The binder covered one face of the chaperone NapD from Alphaproteobacteria: an acidic helix, the loop leaving it, and the neighboring strands and loop. Charged side chains lay among small nonpolar patches, and exposed backbone offered partners for hydrogen bonds. The binder was an antibody Fv, numbered here sequentially along each chain. All structures and binding effects were computed rather than measured, and they may be mistaken.

Target sequence: MNVCGCLVHAAPDRVDGCAEDMLAMDGVEIHGRSDEGRFVVVVEDTPSLRASETIMALHQIPGVLSVTLTYHHFEDLTDTPAQAPLSSPTQSGAQTHDHL

Starting Fv: VH: EVQLLESGGGLVQPGGSLRLSCAASGFTFSDYSMSWVRQAPGKGLEWVSSIKAGTGAAYYADSVKGRFTISRDNSKNTLYLQMNSLRAEDTAVYYCARFSSSPGSPPKYMDVWGQGTTVTVSS VL: QAVLTQPASLSASPGASASLTCTLRSGLNVDNRRIYWYQQKPGSPPQYLLRYYSDSSKQQGSGVPSRFSGSKDASANAGILLISGLQSEDEADYYCMIKRFGKYVFGGGTKLTVL

In silico complex, binder last:
């Protein structure tokens, strides 16, 4: 699962509209905003879209001036698929996998 | 008239399985994302699962993930919830709910609800 | 810790106002979220009331009286449902809800009694 941090800058007259459009996206959470229209955003993979696809869609929101990737974390799914009782598996640690 | 009618509730033992159905009428079912929301006796609302129109992407509460499966059959205008490995804490009234659909309209809210079907999980 | 916290009960007189709070858990910021509100009367399924993000970004449910309104108290990290001009039919359970990464979370609900 991919988790990305982004800075999103919106035009002044579109700040609330951009926030609404971002909050409609399943893979997006807003963690902070300024009065000047800068948003700290976290983007995760969803069942239908990878985080990279969602980040590309952020660029298409009317009034978004820029989207800057600030961090990227990939969680290794090999620590997740145990048949443990239910939704609380013991995490052994996150692994980051480099891509060539 | 837009209507949602749940069925398939009943008494089941812990570890058992049950399949809920929600028959939809009065709207174009395939255009709408759908949801299951439950309410334990004397308790509040708990969102259980949702399924998107179009893609059919399914989302689950952590409390049911891996045990419950949401599905839909657009040709029958029917939403389903397959519940496996049932537990006492799954005892609730289960509501079927429709998300609003407006072109270019995020965010969605649950605008139509069924009357609910009761699931009792007890030894 | 609960994601959304609502007081279990609240009483107010007919004609008065009731202010129902929905407090977000530490680590979540109400300023960055839409807050949705639902009403449930005894023996009935819930009904959507309204959502609030800001004064410029809010929506009233179809047929919901204008005496219902949403706001936020940033210092308390809370969404607020205001019901003015209380009527006896406003006696109900009220739930707040938020969306997080395509999942939905309800508060525990507030029982409003109109005496």
């Amino acid at each position: 699962m991919n988790v990305c941090g982004c800075l999103v800058h919106a035009a002044p007259d579109r700040v609330d509209g951009c926030a609404e459009d971002m909050l409609a996206m399943d893979g997006v959470e807003i963690h902070g905003r300024s009065d000047e229209g800068r948003f700290v955003v976290v983007v995760e993979d969803t069942p239908s879209l990878r985080a990279s696809e969602t980040i590309m869609a952020l660029h298409q929101i009317p009034g978004v001036l820029s989207v800057t990737l600030t961090y990227h974390h990939f969680e290794d799914l090999t620590d997740t698929p145990a048949q443990a009782p239910l939704s609380s598996p013991t995490q052994s640690g996150a692994q980051t996998h480099d891509h060539l | 008239e837009v209507q949602l009618l749940e069925s398939g509730g009943g008494l089941v033992q812990p570890g058992g399985s049950l399949r809920l159905s929600c028959a939809a009428s009065g709207f174009t079912f395939s255009d709408y994302s759908m949801s299951w929301v439950r309410q334990a006796p004397g308790k509040g609302l708990e969102w259980v699962s949702s399924i998107k129109a179009g893609t059919g992407a399914a989302y689950y509460a952590d409390s049911v993930k891996g045990r419950f499966t949401i599905s839909r059959d657009n040709s029958k205008n029917t939403l389903y919830l397959q519940m496996n490995s049932l537990r006492a804490e799954d005892t609730a009234v289960y509501y079927c709910a429709r998300f609003s659909s407006s072109p270019g309209s995020p965010p969605k809210y649950m605008d139509v609800w069924g009357q609910g079907t009761t699931v009792t999980v007890s030894s | 810790q609960a994601v959304l916290t609502q007081p279990a009960s609240l009483s107010a007189s007919p004609g008065a106002s009731a202010s129902l709070t929905c407090t977000l858990r530490s680590g979540l910021n109400v300023d960055n979220r839409r807050i949705y509100w639902y009403q449930q009367k005894p023996g009935s399924p819930p009904q959507y009331l309204l959502r609030y993000y800001s004064d410029s970004s809010k929506q009233q449910g179809s047929g919901v009286p204008s005496r219902f309104s949403g706001s936020k108290d940033a210092s308390a990290n809370a969404g607020i449902l205001l019901i003015s001009g209380l009527q006896s039919e406003d006696e109900a359970d009220y739930y707040c809800m938020i969306k997080r990464f395509g999942k939905y979370v309800f508060g525990g609900g507030t029982k409003l009694t109109v005496l």

At the start, the light chain made most of the contacts. Its CDR-L2 lay along the target helix at D16, A19, E20 and L23, its CDR-L1 reached from that helix to the strand at E29 to H31, and its CDR-L3 covered the stretch from A24 to E29. Heavy K52 and Y59 met target D26, and heavy P106 rested against target A24. Each round was compared with the parent sequence, meaning the best design up to that point.

## Round 1: light N32H + light F101Y

Light N32H + light F101Y left predicted affinity about the same. Histidine kept the contact with target I30 and reached G32 and R33, but gave up asparagine's hydrogen bond to the backbone of target H31. Tyrosine preserved most of phenylalanine's contacts across target G27 to E29 and E44, while losing V42. The binder also shifted, and light R34 left target L23. Neither mutation was tested alone, and neither was kept.

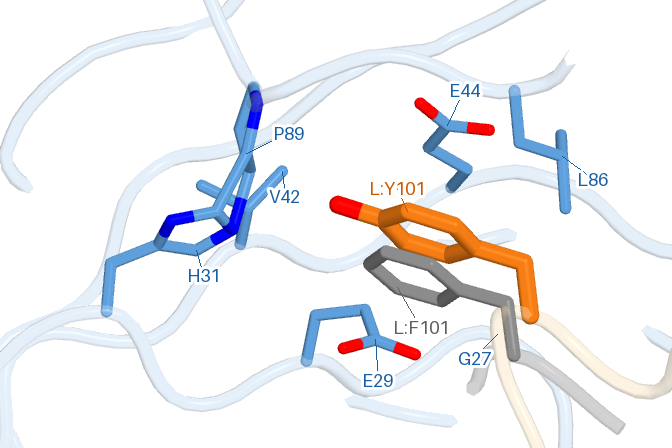
Light F101Y near target G27, E29, V42 and E44, with the old side chain in gray, the new one in orange and target residues in blue. Each close-up shows one of several predicted models, with close polar atoms joined by dashes; some don't hold up in repeat predictions, and the text doesn't count them.

## Round 2: heavy P107V

Heavy P107V was favored by the calculation. Both proline and valine only grazed target E20 from this CDR-H3 position, so direct contacts did not explain the gain. The binding pose moved, and light R34 lost its contact with target L23. Replacing proline frees the backbone from its ring, which may have let the loop settle differently. The mutation entered the parent sequence.

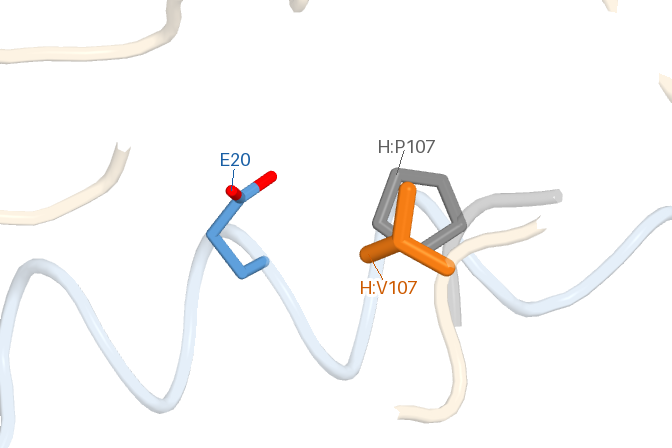
Heavy P107V beside target E20.

## Round 3: light S54H

The predicted effect of light S54H was negative. Serine in CDR-L2 had hydrogen-bonded to target D16, whereas histidine bonded to target R33. Neighboring light Y53 also lost touch with D16, and new contacts from heavy A57 to target P47 and S48 did not compensate. A small hydroxyl side chain probably suited this end of the helix better than a ring. Serine stayed.

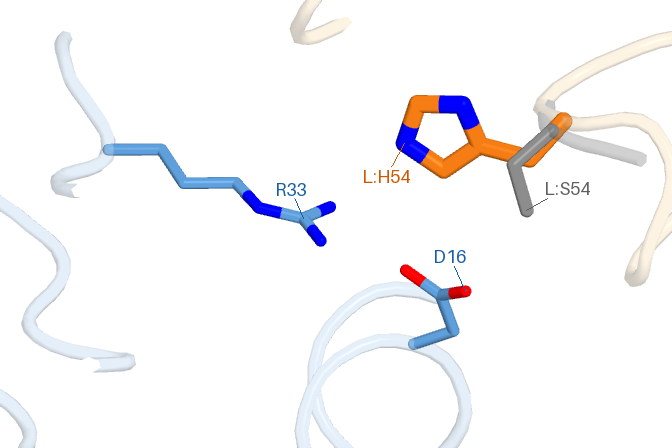
Light S54H with target D16 and R33.

## Round 4: heavy P106G

Heavy P106G underperformed badly in silico and was dropped. The proline ring in CDR-H3 had rested against target A24, which glycine scarcely reached. Glycine removes nonpolar surface and makes a loop more flexible, and either change could have contributed. Two adjacent prolines thus responded very differently to the replacements tried.

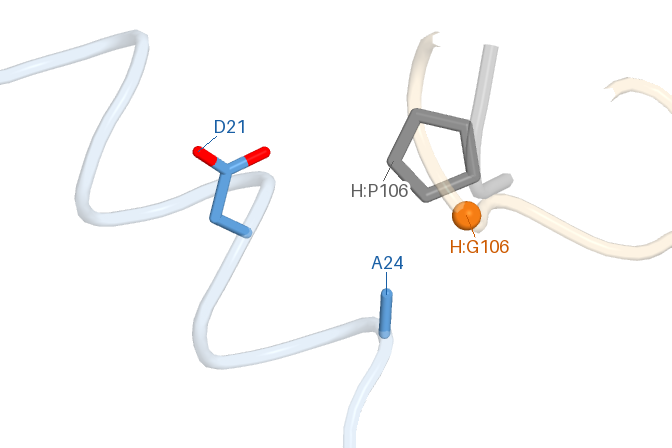
Heavy P106G next to target D21 and A24.

## Round 5: light Y53T

With light Y53T, predicted affinity was much lower. This CDR-L2 tyrosine had spread across target D16, A19, E20 and L23 while hydrogen-bonding to target R33, linking helix and strand. Threonine touched only E20, to which it made a hydrogen bond, and light S54 lost its bond to target D16. A hydroxyl on a short side chain apparently could not replace the ring's breadth and reach, so tyrosine was retained.

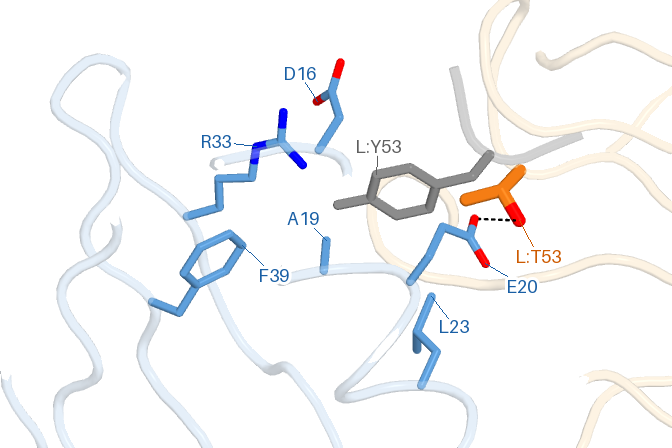
Light Y53T among target D16, A19, E20, L23 and R33.

## Round 6: light Y53H

The calculation strongly disfavored light Y53H. Histidine hydrogen-bonded to target E20 and lay against E20 and L23, but missed D16, A19 and R33. The bond from light S54 to target D16 disappeared again, although light R34 regained target L23 and heavy A57 met target S48. A smaller, more polar ring seemed insufficient for a site that tyrosine had spanned. The parent sequence stood.

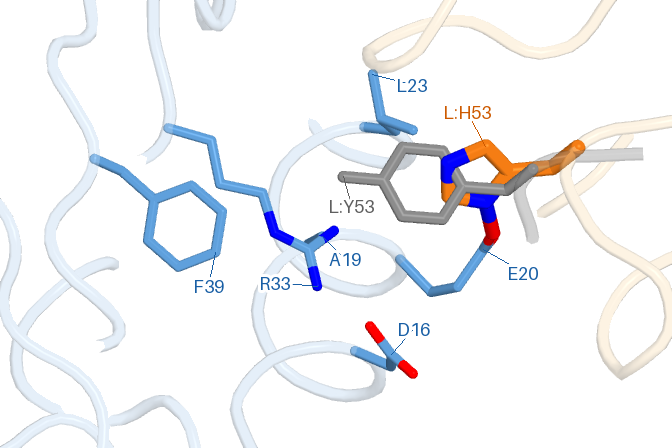
Light Y53H facing target D16, A19, E20, L23 and R33.

## Round 7: light N32D

Light N32D made no appreciable difference in silico and was not adopted. Aspartate in CDR-L1 stayed against target I30, also touched H31, and moved the backbone hydrogen bond from target H31 to G32. Its close resemblance to asparagine in shape may explain why the added charge was tolerated.

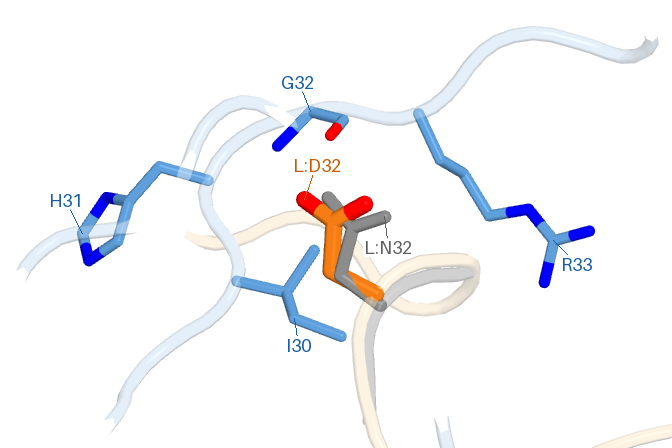
Light N32D along target I30, H31, G32 and R33.

## Round 8: light R34K

Light R34K had a large negative predicted effect. The CDR-L1 arginine had formed both a salt bridge with target E20 and a hydrogen bond to its backbone. Lysine kept the backbone bond and lay against target E20 and L23, but made no salt bridge. One possible cost was holding a charged group near nonpolar surface without a good partner. Conserving charge had not conserved the interaction, and the mutation was discarded.

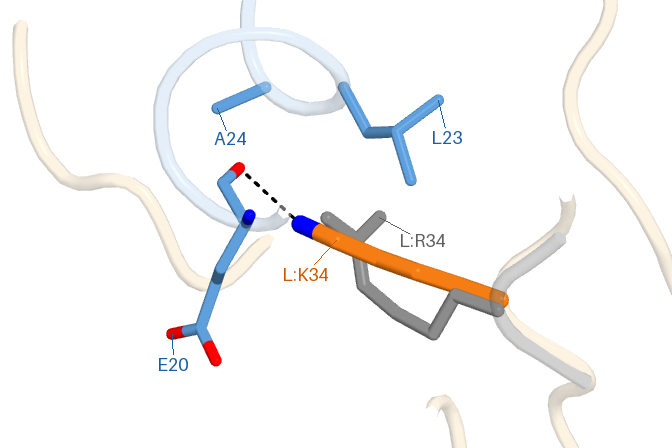
Light R34K beside target E20, L23 and A24.

## Round 9: light S57K

Predicted affinity was essentially unchanged by light S57K. Serine's hydrogen bond to target E20 was lost, while the longer lysine extended from CDR-L2 along target D16, G17 and E20. It also came near the positive charge of target R14, so broader contact may have been offset by repulsion. The parent sequence kept serine.

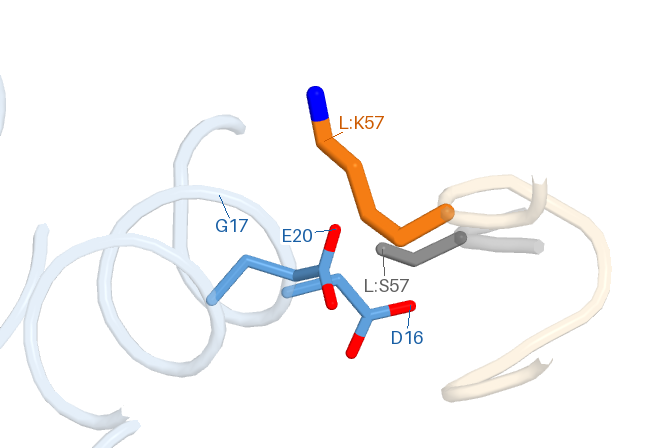
Light S57K with target D16, G17 and E20.

## Round 10: heavy V107N + light R34K

Heavy V107N + light R34K underperformed in silico, and both mutations were set aside. Lysine again lay against target E20 and L23 without arginine's salt bridge. Asparagine only brushed target E20 and A24, much as valine had brushed E20. The penalty was smaller than for light R34K alone, suggesting that asparagine softened it, though these faint contacts did not show how.

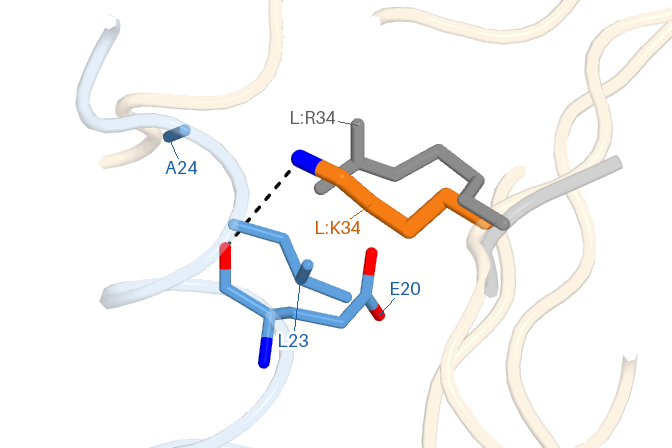
Light R34K, one mutation of the pair, near target E20, L23 and A24.

## Round 11: heavy Y59R + light Y53R

Heavy Y59R + light Y53R was heavily disfavored by the calculation and was not kept. The variant could not be placed reliably on the target, so its contacts were unknown. In the parent sequence, heavy Y59 in CDR-H2 had hydrogen-bonded to target D26 and rested against D26 and P47, while light Y53 had covered the helix. Flexible arginines probably replaced these flat rings poorly despite the nearby acids, but the loss could not be divided between them.

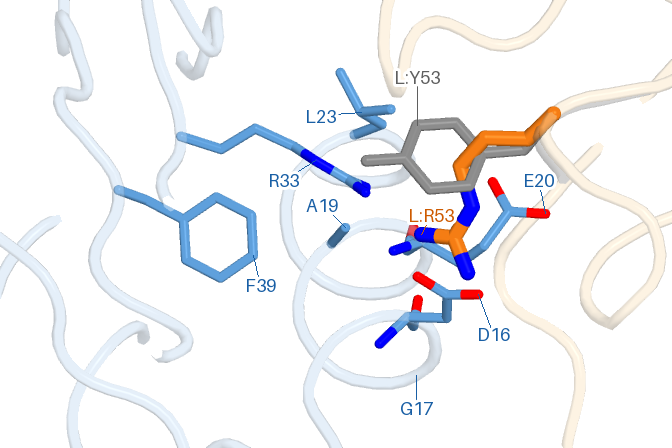
Light Y53R, with the variant laid onto the earlier design's pose, near target D16, A19, E20, L23 and R33.

## Round 12: heavy Y59T + light N32Q

Predicted affinity was far lower for heavy Y59T + light N32Q. Again, no dependable binding arrangement emerged. Threonine may have been too short to reach target D26 and P47 as tyrosine had, and glutamine lengthened a side chain that had bonded to the backbone of target H31. The pair did not isolate either effect, and the parent sequence was unchanged.

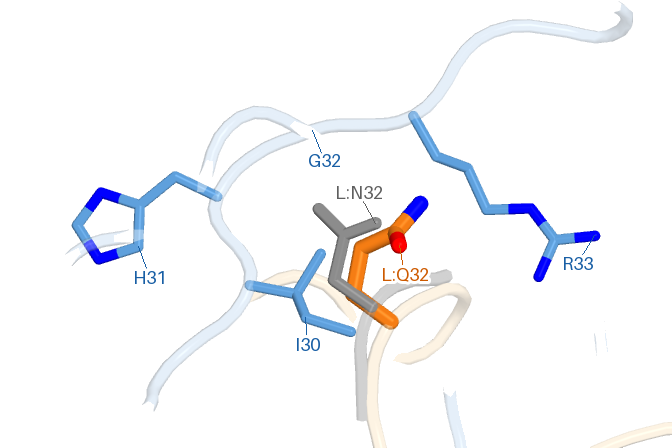
Light N32Q with target I30, H31, G32 and R33.

## Round 13: light R51Y

Light R51Y was disfavored by the calculation. Neither side chain at this framework position made a consistent target contact in this comparison. Nearby, however, light Y53 lost target D16 and E20, and light S54 lost its bond to D16, while light R34 regained target L23. The harm may have been indirect, through the seating of CDR-L2 on the helix. Arginine remained.

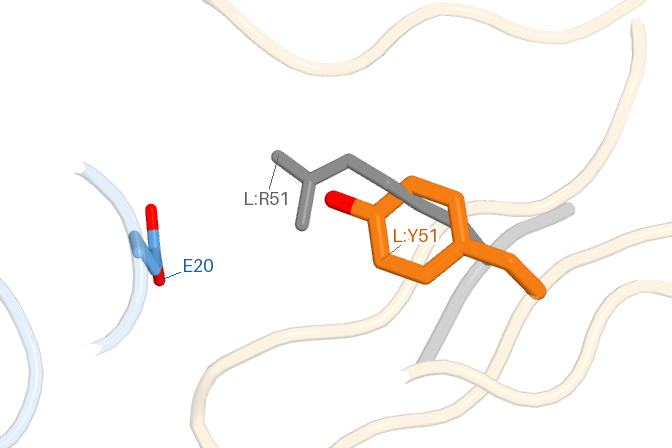
Light R51Y and target E20.

## Round 14: light R33N + light S57A

Light R33N + light S57A outperformed the parent sequence in silico. Light R33 had formed a salt bridge with target E29, whereas asparagine only skimmed target L23. Alanine stayed against target E20 without serine's hydrogen bond.

Elsewhere, heavy P106 gained target D21, light R34 gained target L23, and light Y53 leaned on target R33 while leaving D16. Light F101 lost its backbone bond to target E29. A better fit among neighbors may have outweighed the missing polar interactions, although neither mutation could be credited alone. Both were carried forward.

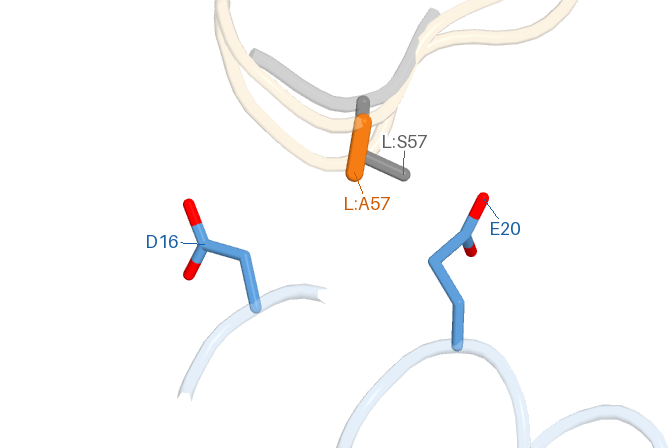
Light S57A beside target D16 and E20.

## Round 15: heavy P106E + light N32Q

For heavy P106E + light N32Q, the predicted effect was negative. Glutamate hardly reached target A24, where proline had fitted against both D21 and A24. Glutamine touched target I30, G32 and R33 but lacked the bond to the H31 backbone. Light R51 lost a salt bridge to target E20 that the parent sequence now made, and light Y53 eased off target R33, while heavy A57 gained target P47 and S48.

An acid in place of proline beside an acidic helix was a plausible cause, although this pair could not establish it. Neither mutation was retained.

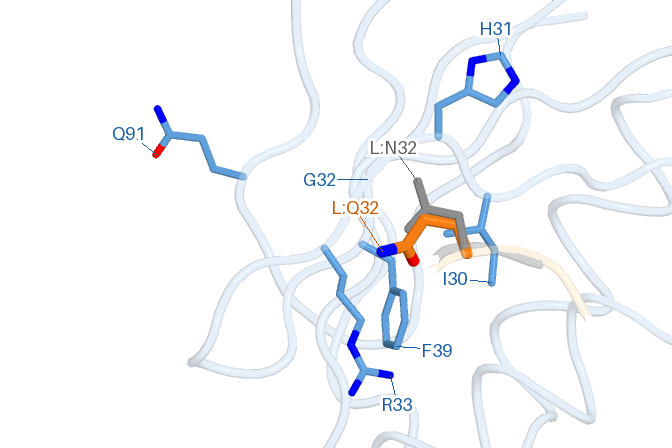
Light N32Q near target I30, H31, G32, R33 and F39.

## Round 16: light R34I

Light R34I gave higher predicted affinity and joined the parent sequence. Isoleucine nestled against target E20 and L23 with neither of arginine's polar bonds to E20. Its branched hydrocarbon probably suited the leucine and the nonpolar stem of the glutamate, whose charge still had a partner in light R51. Lysine had touched the same residues and fared poorly in an earlier parent sequence, so its unpaired charge may have mattered more than the missing salt bridge itself.

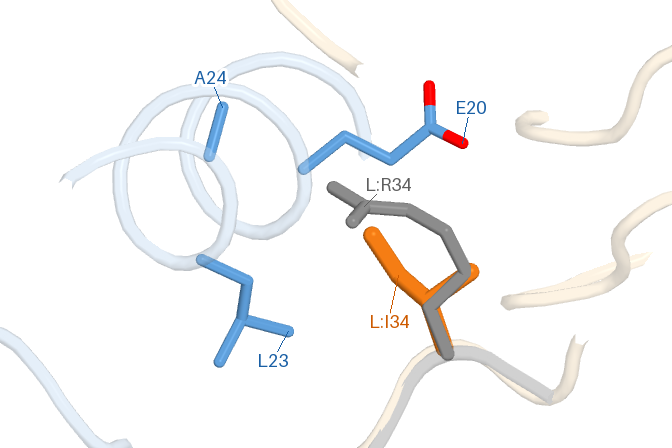
Light R34I next to target E20, L23 and A24.

## Round 17: light N32Y

The calculation was indifferent to light N32Y. Tyrosine stretched along target I30 to R33, covering more of the strand but giving up asparagine's hydrogen bond to the H31 backbone. The two changes may have roughly balanced, and asparagine stayed.

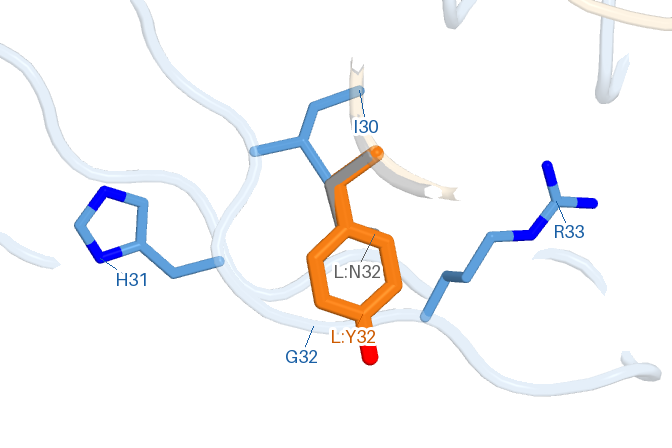
Light N32Y along target I30, H31, G32 and R33.

## The resulting design and the target's preferences

The best design overall came from round 16 and carried heavy P107V + light R33N + light R34I + light S57A. It far outperformed the starting Fv in silico, and its interface was predicted with confidence.

Final Fv: VH: EVQLLESGGGLVQPGGSLRLSCAASGFTFSDYSMSWVRQAPGKGLEWVSSIKAGTGAAYYADSVKGRFTISRDNSKNTLYLQMNSLRAEDTAVYYCARFSSSPGSPVKYMDVWGQGTTVTVSS VL: QAVLTQPASLSASPGASASLTCTLRSGLNVDNNIIYWYQQKPGSPPQYLLRYYSDSAKQQGSGVPSRFSGSKDASANAGILLISGLQSEDEADYYCMIKRFGKYVFGGGTKLTVL

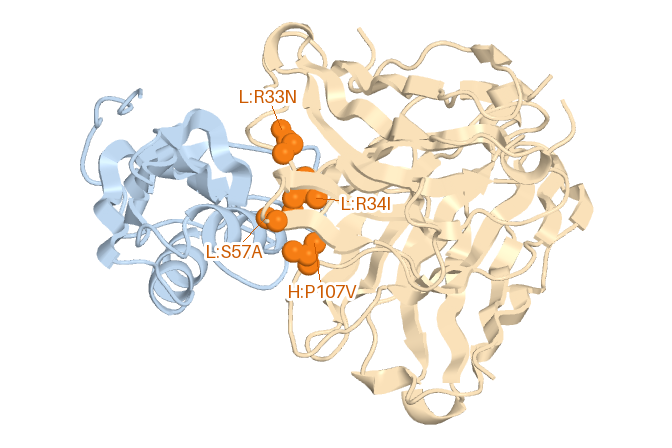
The whole final complex, with the target in pale blue, the binder in pale orange and the side chains that differ from the start as orange spheres.

Along the target helix, the predictions favored close-fitting, largely uncharged side chains: tyrosine at light 53 to span helix and strand, proline at heavy 106 against target D21 and A24, isoleucine at light 34 against target E20 and L23, and valine at heavy 107 beside E20. Polar partners surrounded them, with light S54 and S56 bonding to target D16 and light R51 pairing with E20. Asparagine at light 33 and alanine at light 57 were favored as a pair, while light 32 tolerated quite different side chains without gain.

At the target loop, the final model surrounded D26 with heavy K52, heavy Y59, light K99 and the backbone of light G102. Light F101 laid an aromatic ring over the adjoining strands, light R100 paired with target E29, and heavy T55 touched target S48. These positions were not tested individually, although both variants that replaced heavy Y59 were strongly disfavored.

The predictions argued against smaller side chains at light 53, glycine at heavy 106, lysine at light 34, histidine at light 54 and tyrosine at light 51. Although this surface was acidic, the variants that added lysine or arginine brought no predicted gain, and a close fit appeared to matter more than extra positive charge.